The starting design was a 63-residue helical minibinder that had no dependable placement on its target, an ASCH domain-containing protein from Actinomycetes. All structures and effects on binding described here were computed, and none was tested experimentally.

Target sequence: MTSRPTEPAVRAHEMGIYKRYFDLIATGRKTTEIRVNDSSRRKIRKGSLIRFRCQGDSVLTRVTRVARYTGFEEMFDHEQVSSVNPTATREEQLANIRQIYPPEREALGVVAIGIERRAFVMSGPPVRP

Starting binder sequence: MNVDKMNDEQLFYLLQPYSDEFKEIAKKKGLEFSFDPDEFQSSKEMREKYRKQFKKFMELLNQ

Structure prediction before any mutation:
């Protein structure tokens, strides 16, 4: 079963991402991205394109679903823990998130973004020495 | 927030979305702050550089 080889000219939202999560998205193991719902994230809707960038590589994805919650605990009550990170438990993921986002940032709201991988793009320029 | 308890991945996600905020705070105190996500991930040496830079930055903010 082959995906359609279409790369639209439409501008994608750009996101930097840490290598191990990039690999999980690129291999289809991570299908949900989570973020604090800041002004940039409020622009993302079903059908949007998101390009995840890491070290000159990118994975183009299409947003299949957007769900907003009051906090990360409520989010994990409704989202599949394994779709966010199949290598960590709910408790491990929440502990990690709490190290990154203090309560005042979480109070902005959180967003779960369902994503479908569309294409992987290698960097064109030479790699670093 | 305790930088010594954060691993490199956690630090990445703290610094990336707020780098412009940190730049503005730095300007007001006569400091510089910058963050390049690809540079951060390029080597252990770069990650240690950013960690030390951020720790110093936080110390100066708390004066």
């Amino acid at each position: 079963m082959t995906s359609r080889p279409t790369e639209p000219a439409v501008r994608a939202h750009e996101m930097g991402i840490y290598k191990r999560y990039f690999d999980l998205i690129a291999t289809g193991r991570k299908t949900t991205e989570i973020r604090v719902n800041d002004s940039s994230r409020r622009k993302i809707r079903k059908g949007s394109l998101i390009r995840f960038r890491c070290q000159g590589d990118s994975v183009l994805t299409r947003v299949t679903r957007v769900a907003r919650y009051t906090g990360f605990e409520e989010m994990f009550d409704h989202e599949q823990v394994s779709s966010v990170n199949p290598t960590a438990t709910r408790e491990e993921q929440l502990a990690n998130i709490r190290q990154i986002y203090p309560p005042e940032r979480e109070a902005l709201g959180v967003v779960a973004i369902g994503i479908e991988r569309r294409a992987f793009v290698m960097s064109g320029p030479p790699v670093r020495p | 927030m305790n930088v010594d308890k954060m691993n490199d991945e956690q630090l990445f996600y703290l610094l990336q979305p707020y780098s412009d905020e940190f730049k503005e705070i730095a300007k007001k105190k006569g400091l510089e702050f910058s963050f390049d996500p690809d540079e951060f991930q390029s080597s252990k040496e770069m990650r240690e550089k950013y960690r030390k830079q951020f720790k110093k930055f936080m110390e100066l903010l708390n004066q």

Each trial made a substitution in the binder and compared the result with the incumbent, the best design up to that point.

Trial 1 made Y13N in the first helix, and predicted affinity was essentially unchanged. Neither the aromatic ring nor the small amide gave a reliable pose, so there were no contacts to compare. The starting design stayed.

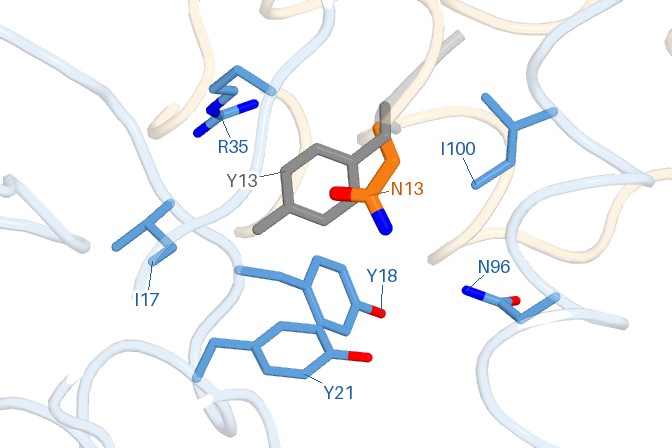
Y13N near target Y18, R35 and I100, with the old side chain gray, the new one orange and target residues blue. Here and below, any dashes link polar atoms that lie close in one sampled model; only those that persist from model to model count as bonds in the text.

In trial 2, P17G greatly boosted predicted affinity. The binder now settled on the target, and the backbone of its G17, in the first helix, hydrogen-bonded to target R105. Proline lacks a backbone NH and constrains a helix, so removing it may have let this stretch fit the surface, helped by glycine's small size. This variant became the incumbent.

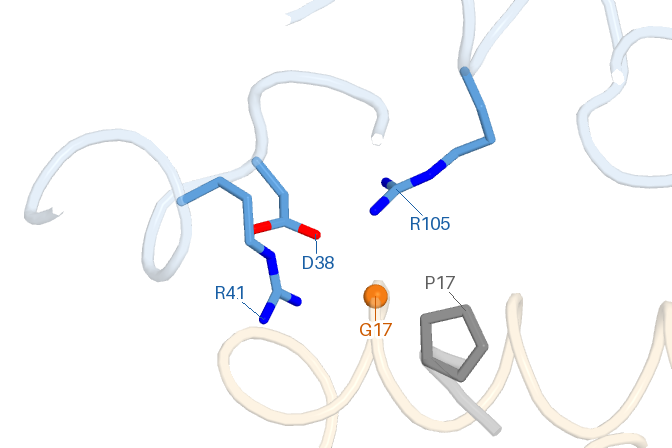
P17G beside target D38, R41 and R105.

Trial 3 set D4E against the incumbent, and the predicted advantage went to the variant. Neither acid at this loop position kept a steady hold on the target, so the contacts do not explain the gain. D4E was carried forward with P17G.

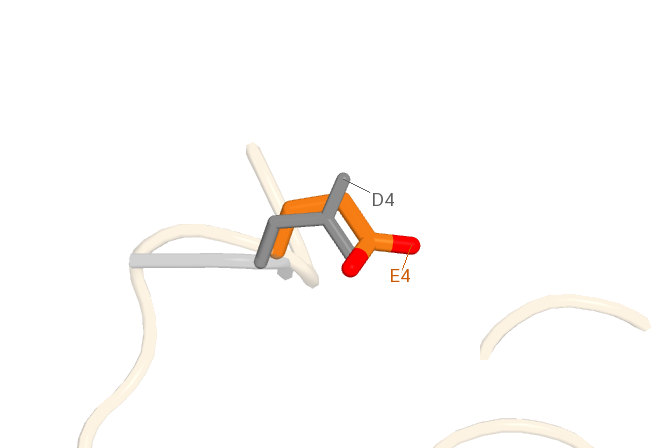
D4E, with no target residue close enough to draw.

In trial 4, the Y13L form was predicted to perform worse than the incumbent. Binder Y13 had hydrogen-bonded to the backbone of target Y18 and packed against target R35, I100 and Y101. Leucine kept only I100, and neighboring binder L14 slid from target Y101 and P102 to I100. Hydrophobicity alone apparently could not replace a broad ring tipped with a hydroxyl.

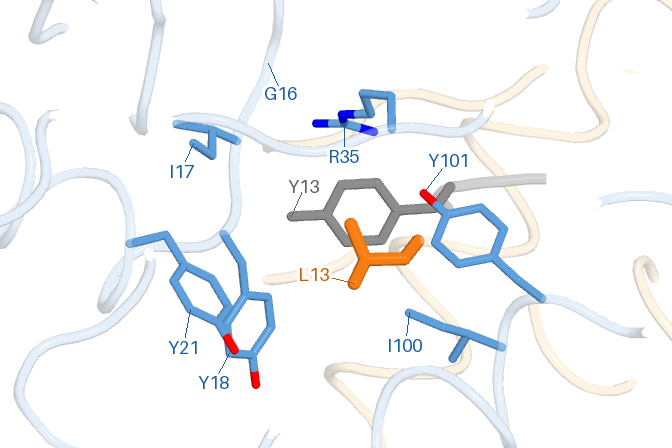
Y13L among target Y18, R35, I100 and Y101.

Trial 5 grafted Y18L onto the incumbent and sharply loosened its modeled grip. Binder Y18, in the first helix, had rested against target R105, whereas leucine found no lasting partner. Aromatic faces pair well with arginine's flat, charged end, which may be what was missed. Binder Y13 also lost its packing on target R35.

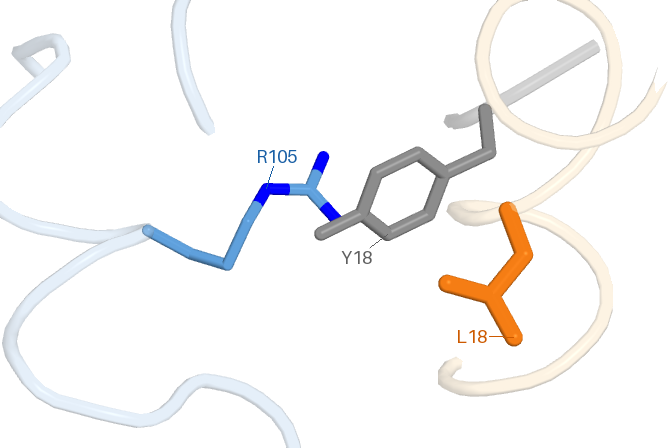
Y18L beside target R105.

Introduced in trial 6, F12Y was a major setback for predicted binding. Both rings, on the first helix, packed against target G16, I17 and Y18, and tyrosine even added a hydrogen bond to the I17 backbone. However, binder E9 left target I100, and binder L14 left target Y101 and P102. Accommodating the hydroxyl may have displaced the helix, costing more than the bond repaid.

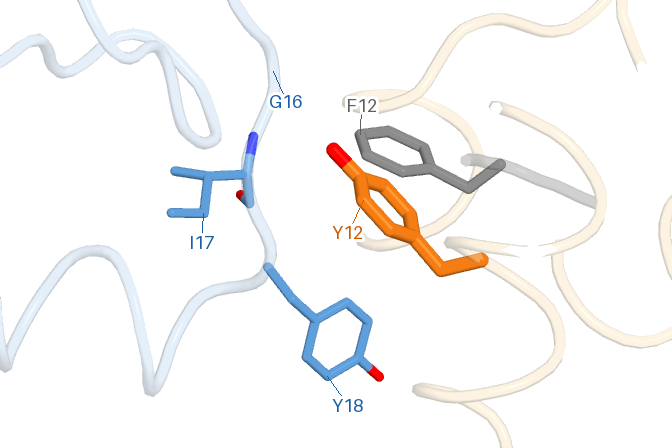
F12Y against target G16, I17 and Y18.

Once D8V was in the sequence, in trial 7, predicted affinity was lower. The aspartate in the first helix had only grazed target Y18, and valine packed against it. Yet binder E9 moved from target I100 to Y21, while binder Y13 and L14 lost target R35 and Y101, respectively. The local gain seems to have come with a poorer overall seating.

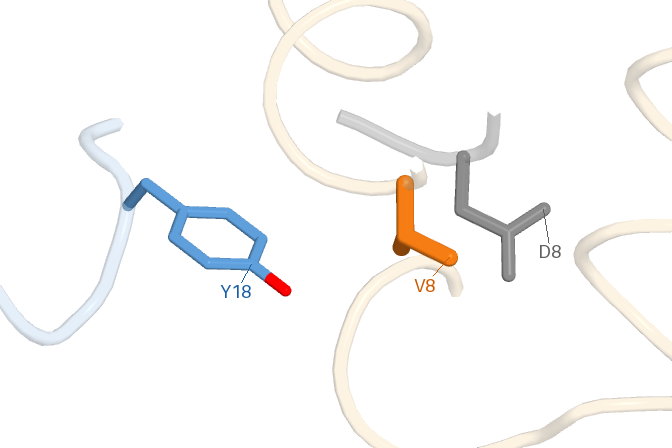
D8V near target Y18, with the old binder laid onto the new pose.

In trial 8, D38N compromised predicted affinity. From the second helix, binder D38 had formed a salt bridge with target R53, packed on Q55 and hydrogen-bonded to the backbone of Q55 and G56. Asparagine retained only the Q55 backbone bond. Since the two side chains are nearly the same shape, the negative charge was probably what mattered. A new salt bridge from binder E21 to target R105 did not make up the loss.

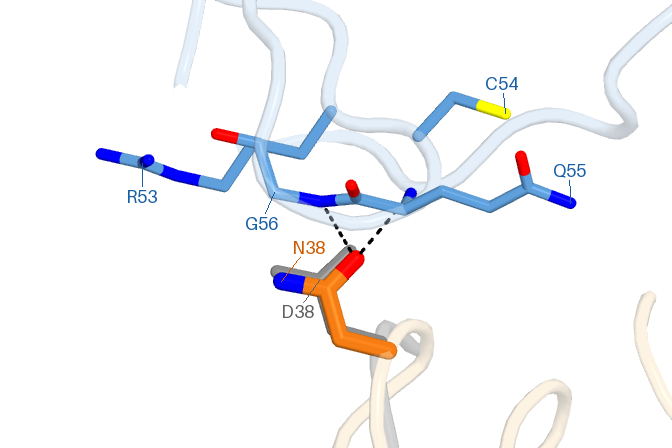
D38N beside target R53, Q55 and G56.

Trial 9 set E45D against the incumbent, which held a large predicted advantage. Neither residue, in the third helix, touched the target steadily, although binder L14 came away from target Y101 and binder Q41 stopped packing on target Q55. Aspartate is less favorable in helices than glutamate, so an indirect structural effect is possible, but the contacts leave the cause open.

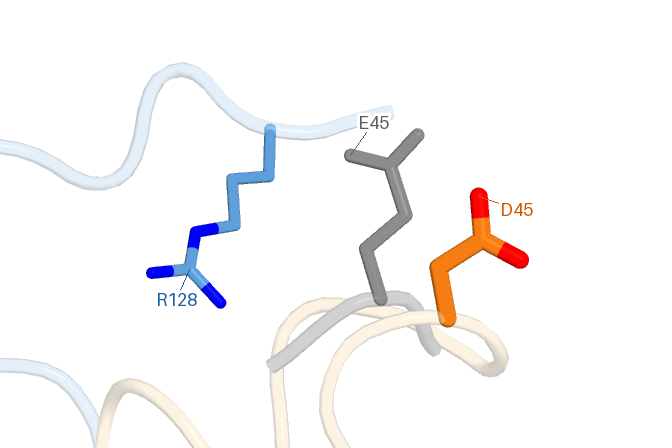
E45D, with target R128 nearby.

In trial 10, the M1H form performed worse than the incumbent in the predictions. The terminal methionine had merely brushed target P102 and E104, while histidine packed on P102. Meanwhile, the packing of binder E9, Y13 and L14 changed just as it had with D8V. Again, a new contact at the edge may have been bought at the center's expense.

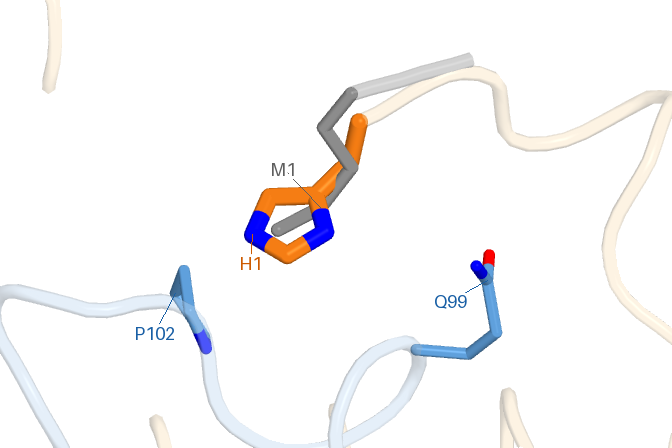
M1H near target Q99 and P102, with the old binder laid onto the new pose.

Grafting on G17D in trial 11 weakened the predicted grip. In place of glycine's backbone bond, aspartate made salt bridges with target R41 and R105, but it also sat close to the negatively charged target D38. Binder D20 lost its hydrogen bond to target S39 as well. Repulsion and crowding plausibly outweighed the attraction, suggesting that this site preferred no side chain.

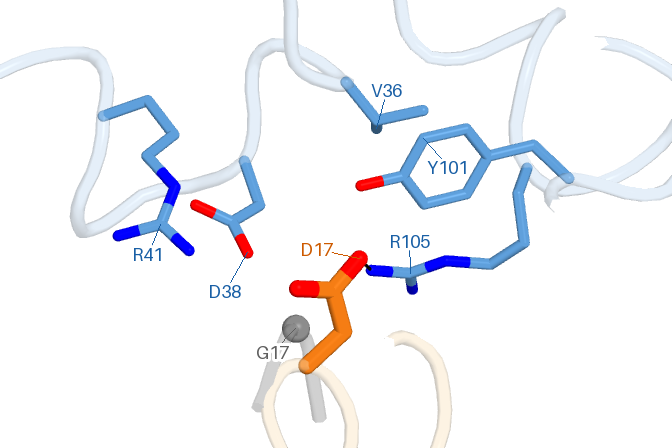
G17D among target D38, R41 and R105.

Introduced in trial 12, Q16F was a severe setback for modeled binding. The glutamine in the first helix had packed on target G16 and hydrogen-bonded to its backbone. Phenylalanine spread across target M15, G16 and R35 but could not make that bond, and binder L14 lost target Y101 and P102. The exposed strand backbone seems to have suited a slender polar partner better than a bulky ring.

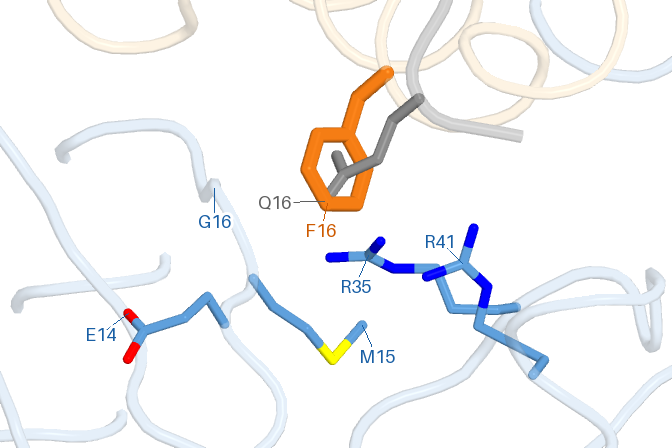
Q16F against target M15, G16 and R35.

With Y13R in place in trial 13, predicted affinity fell. Like leucine, arginine kept only the packing on target I100, giving up target R35, Y101 and the Y18 backbone bond. That both a hydrophobic and a long polar replacement fell short suggests that tyrosine's particular shape mattered. The earlier tie with asparagine could not reveal this, because that binder had no settled pose.

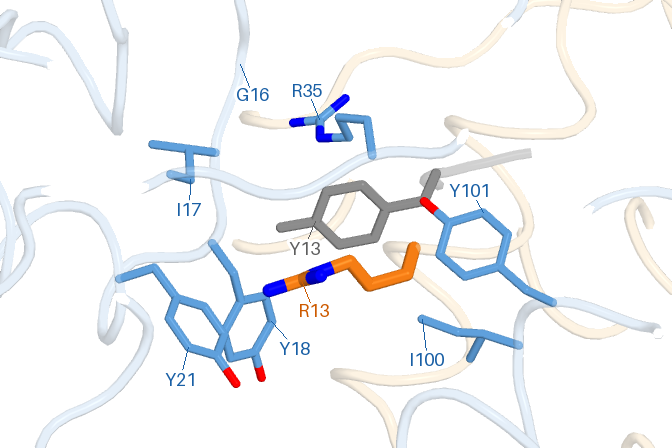
Y13R among target Y18, R35, I100 and Y101.

In trial 14, E21M badly compromised predicted affinity. The glutamate in the first helix had only skimmed target S39 and R105, and methionine made no steady contact. Binder E9, Y13 and L14 shifted as they had with D8V. Losing an acid near an arginine may have contributed, though such light contacts hardly explain so large a drop.

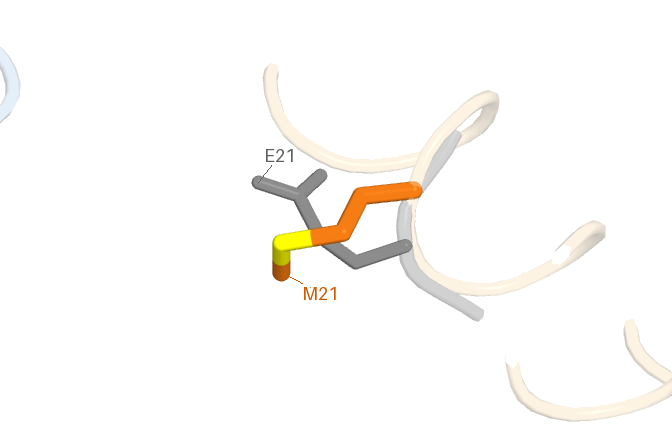
E21M, with the old binder laid onto the new pose and no target residue close enough to draw.

Trial 15 set Q41L against the incumbent, and the variant had the predicted advantage. Leucine, on the second helix, kept glutamine's packing against target Y18 and Q55 but gave up its hydrogen bonds to target Q55 and the I17 backbone. Elsewhere, the backbones of binder E9 and Q16 gained bonds to target Y18 and R41, respectively, and binder D20 packed on target S39. A nonpolar side chain beside the target's tyrosine may have let the binder seat more snugly. Q41L joined the incumbent.

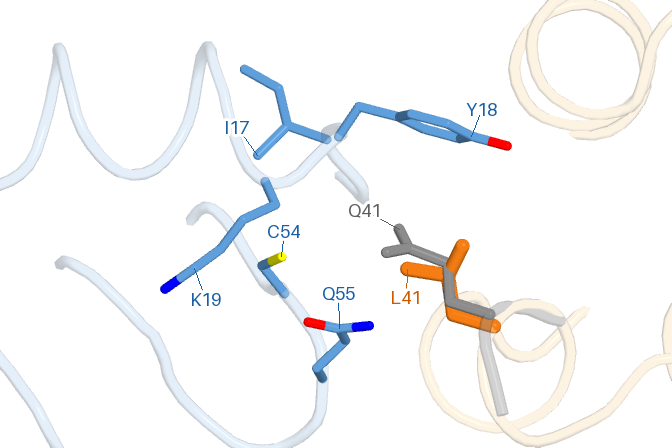
Q41L beside target I17, Y18 and Q55.

In trial 16, the L14Q form was predicted to perform on a par with the incumbent. Leucine in the first helix had packed against target Y101 and P102, whereas glutamine hydrogen-bonded to the backbone of target I100. Binder Q10 lost its own bond to that backbone, and binder E21 lost its salt bridge to target R105. Gains and losses apparently balanced, and leucine stayed.

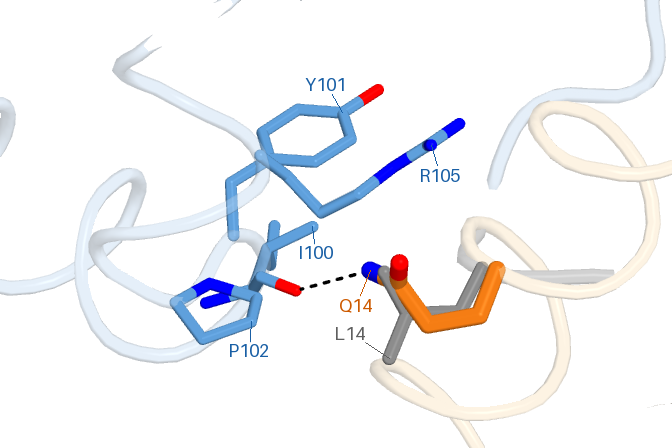
L14Q near target I100, Y101 and P102.

Grafting on D20Q in trial 17 left the modeled grip about the same. Binder D20, in the first helix, had hydrogen-bonded to target S39 and S40 and formed a salt bridge with K43. Glutamine kept only the packing on S39, while binder E21 traded target R105 for a hydrogen bond to S39. These polar links may have been worth little because water competes for them. The incumbent was retained.

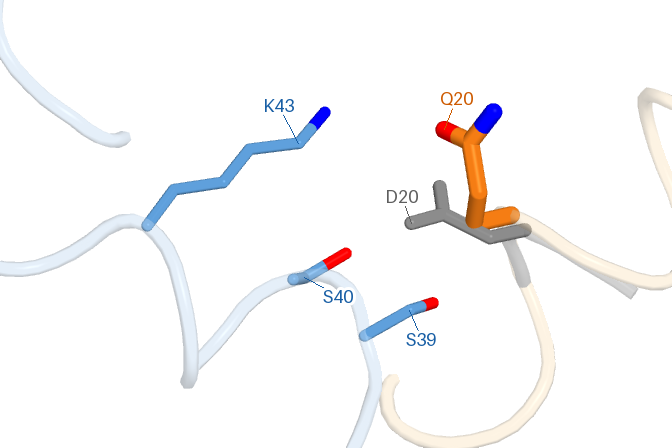
D20Q beside target S39, S40 and K43.

The best design overall carried D4E, P17G and Q41L. It had a confidently modeled interface and was predicted to bind far better than the start.

Final binder sequence: MNVEKMNDEQLFYLLQGYSDEFKEIAKKKGLEFSFDPDEFLSSKEMREKYRKQFKKFMELLNQ

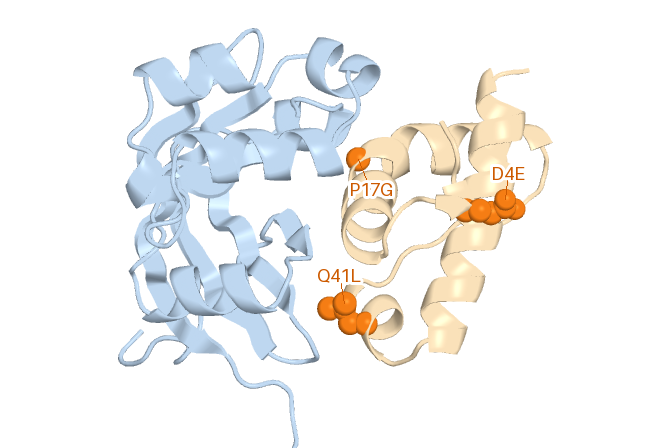
The final complex, with the target pale blue, the binder pale orange and the side chains that differ from the start as orange spheres.

For this target, the predictions favored an interface carried mainly by the binder's first helix. They favored phenylalanine at binder position 12 against target G16, I17 and Y18; tyrosine at 13 reaching target Y18, R35, I100 and Y101; and glutamine at 16 for the target G16 backbone. Around target R105, they favored glycine at binder position 17, an aromatic ring at 18 and glutamate at 21. On the second helix, they preferred an acid at 38 facing target R53 and leucine at 41 against target Y18 and Q55. Binder positions 14 and 20 tolerated glutamine, while glutamate was preferred to aspartate at 4 and 45 for reasons the contacts did not show.

The predictions argued against proline or aspartate at binder position 17, a hydroxyl at 12, a bulky ring at 16, and losing the rings at 13 and 18 or the charges at 21 and 38. They also discouraged adding contacts, as at positions 1 and 8, when the first helix lost packing on target R35, I100 and Y101 in exchange.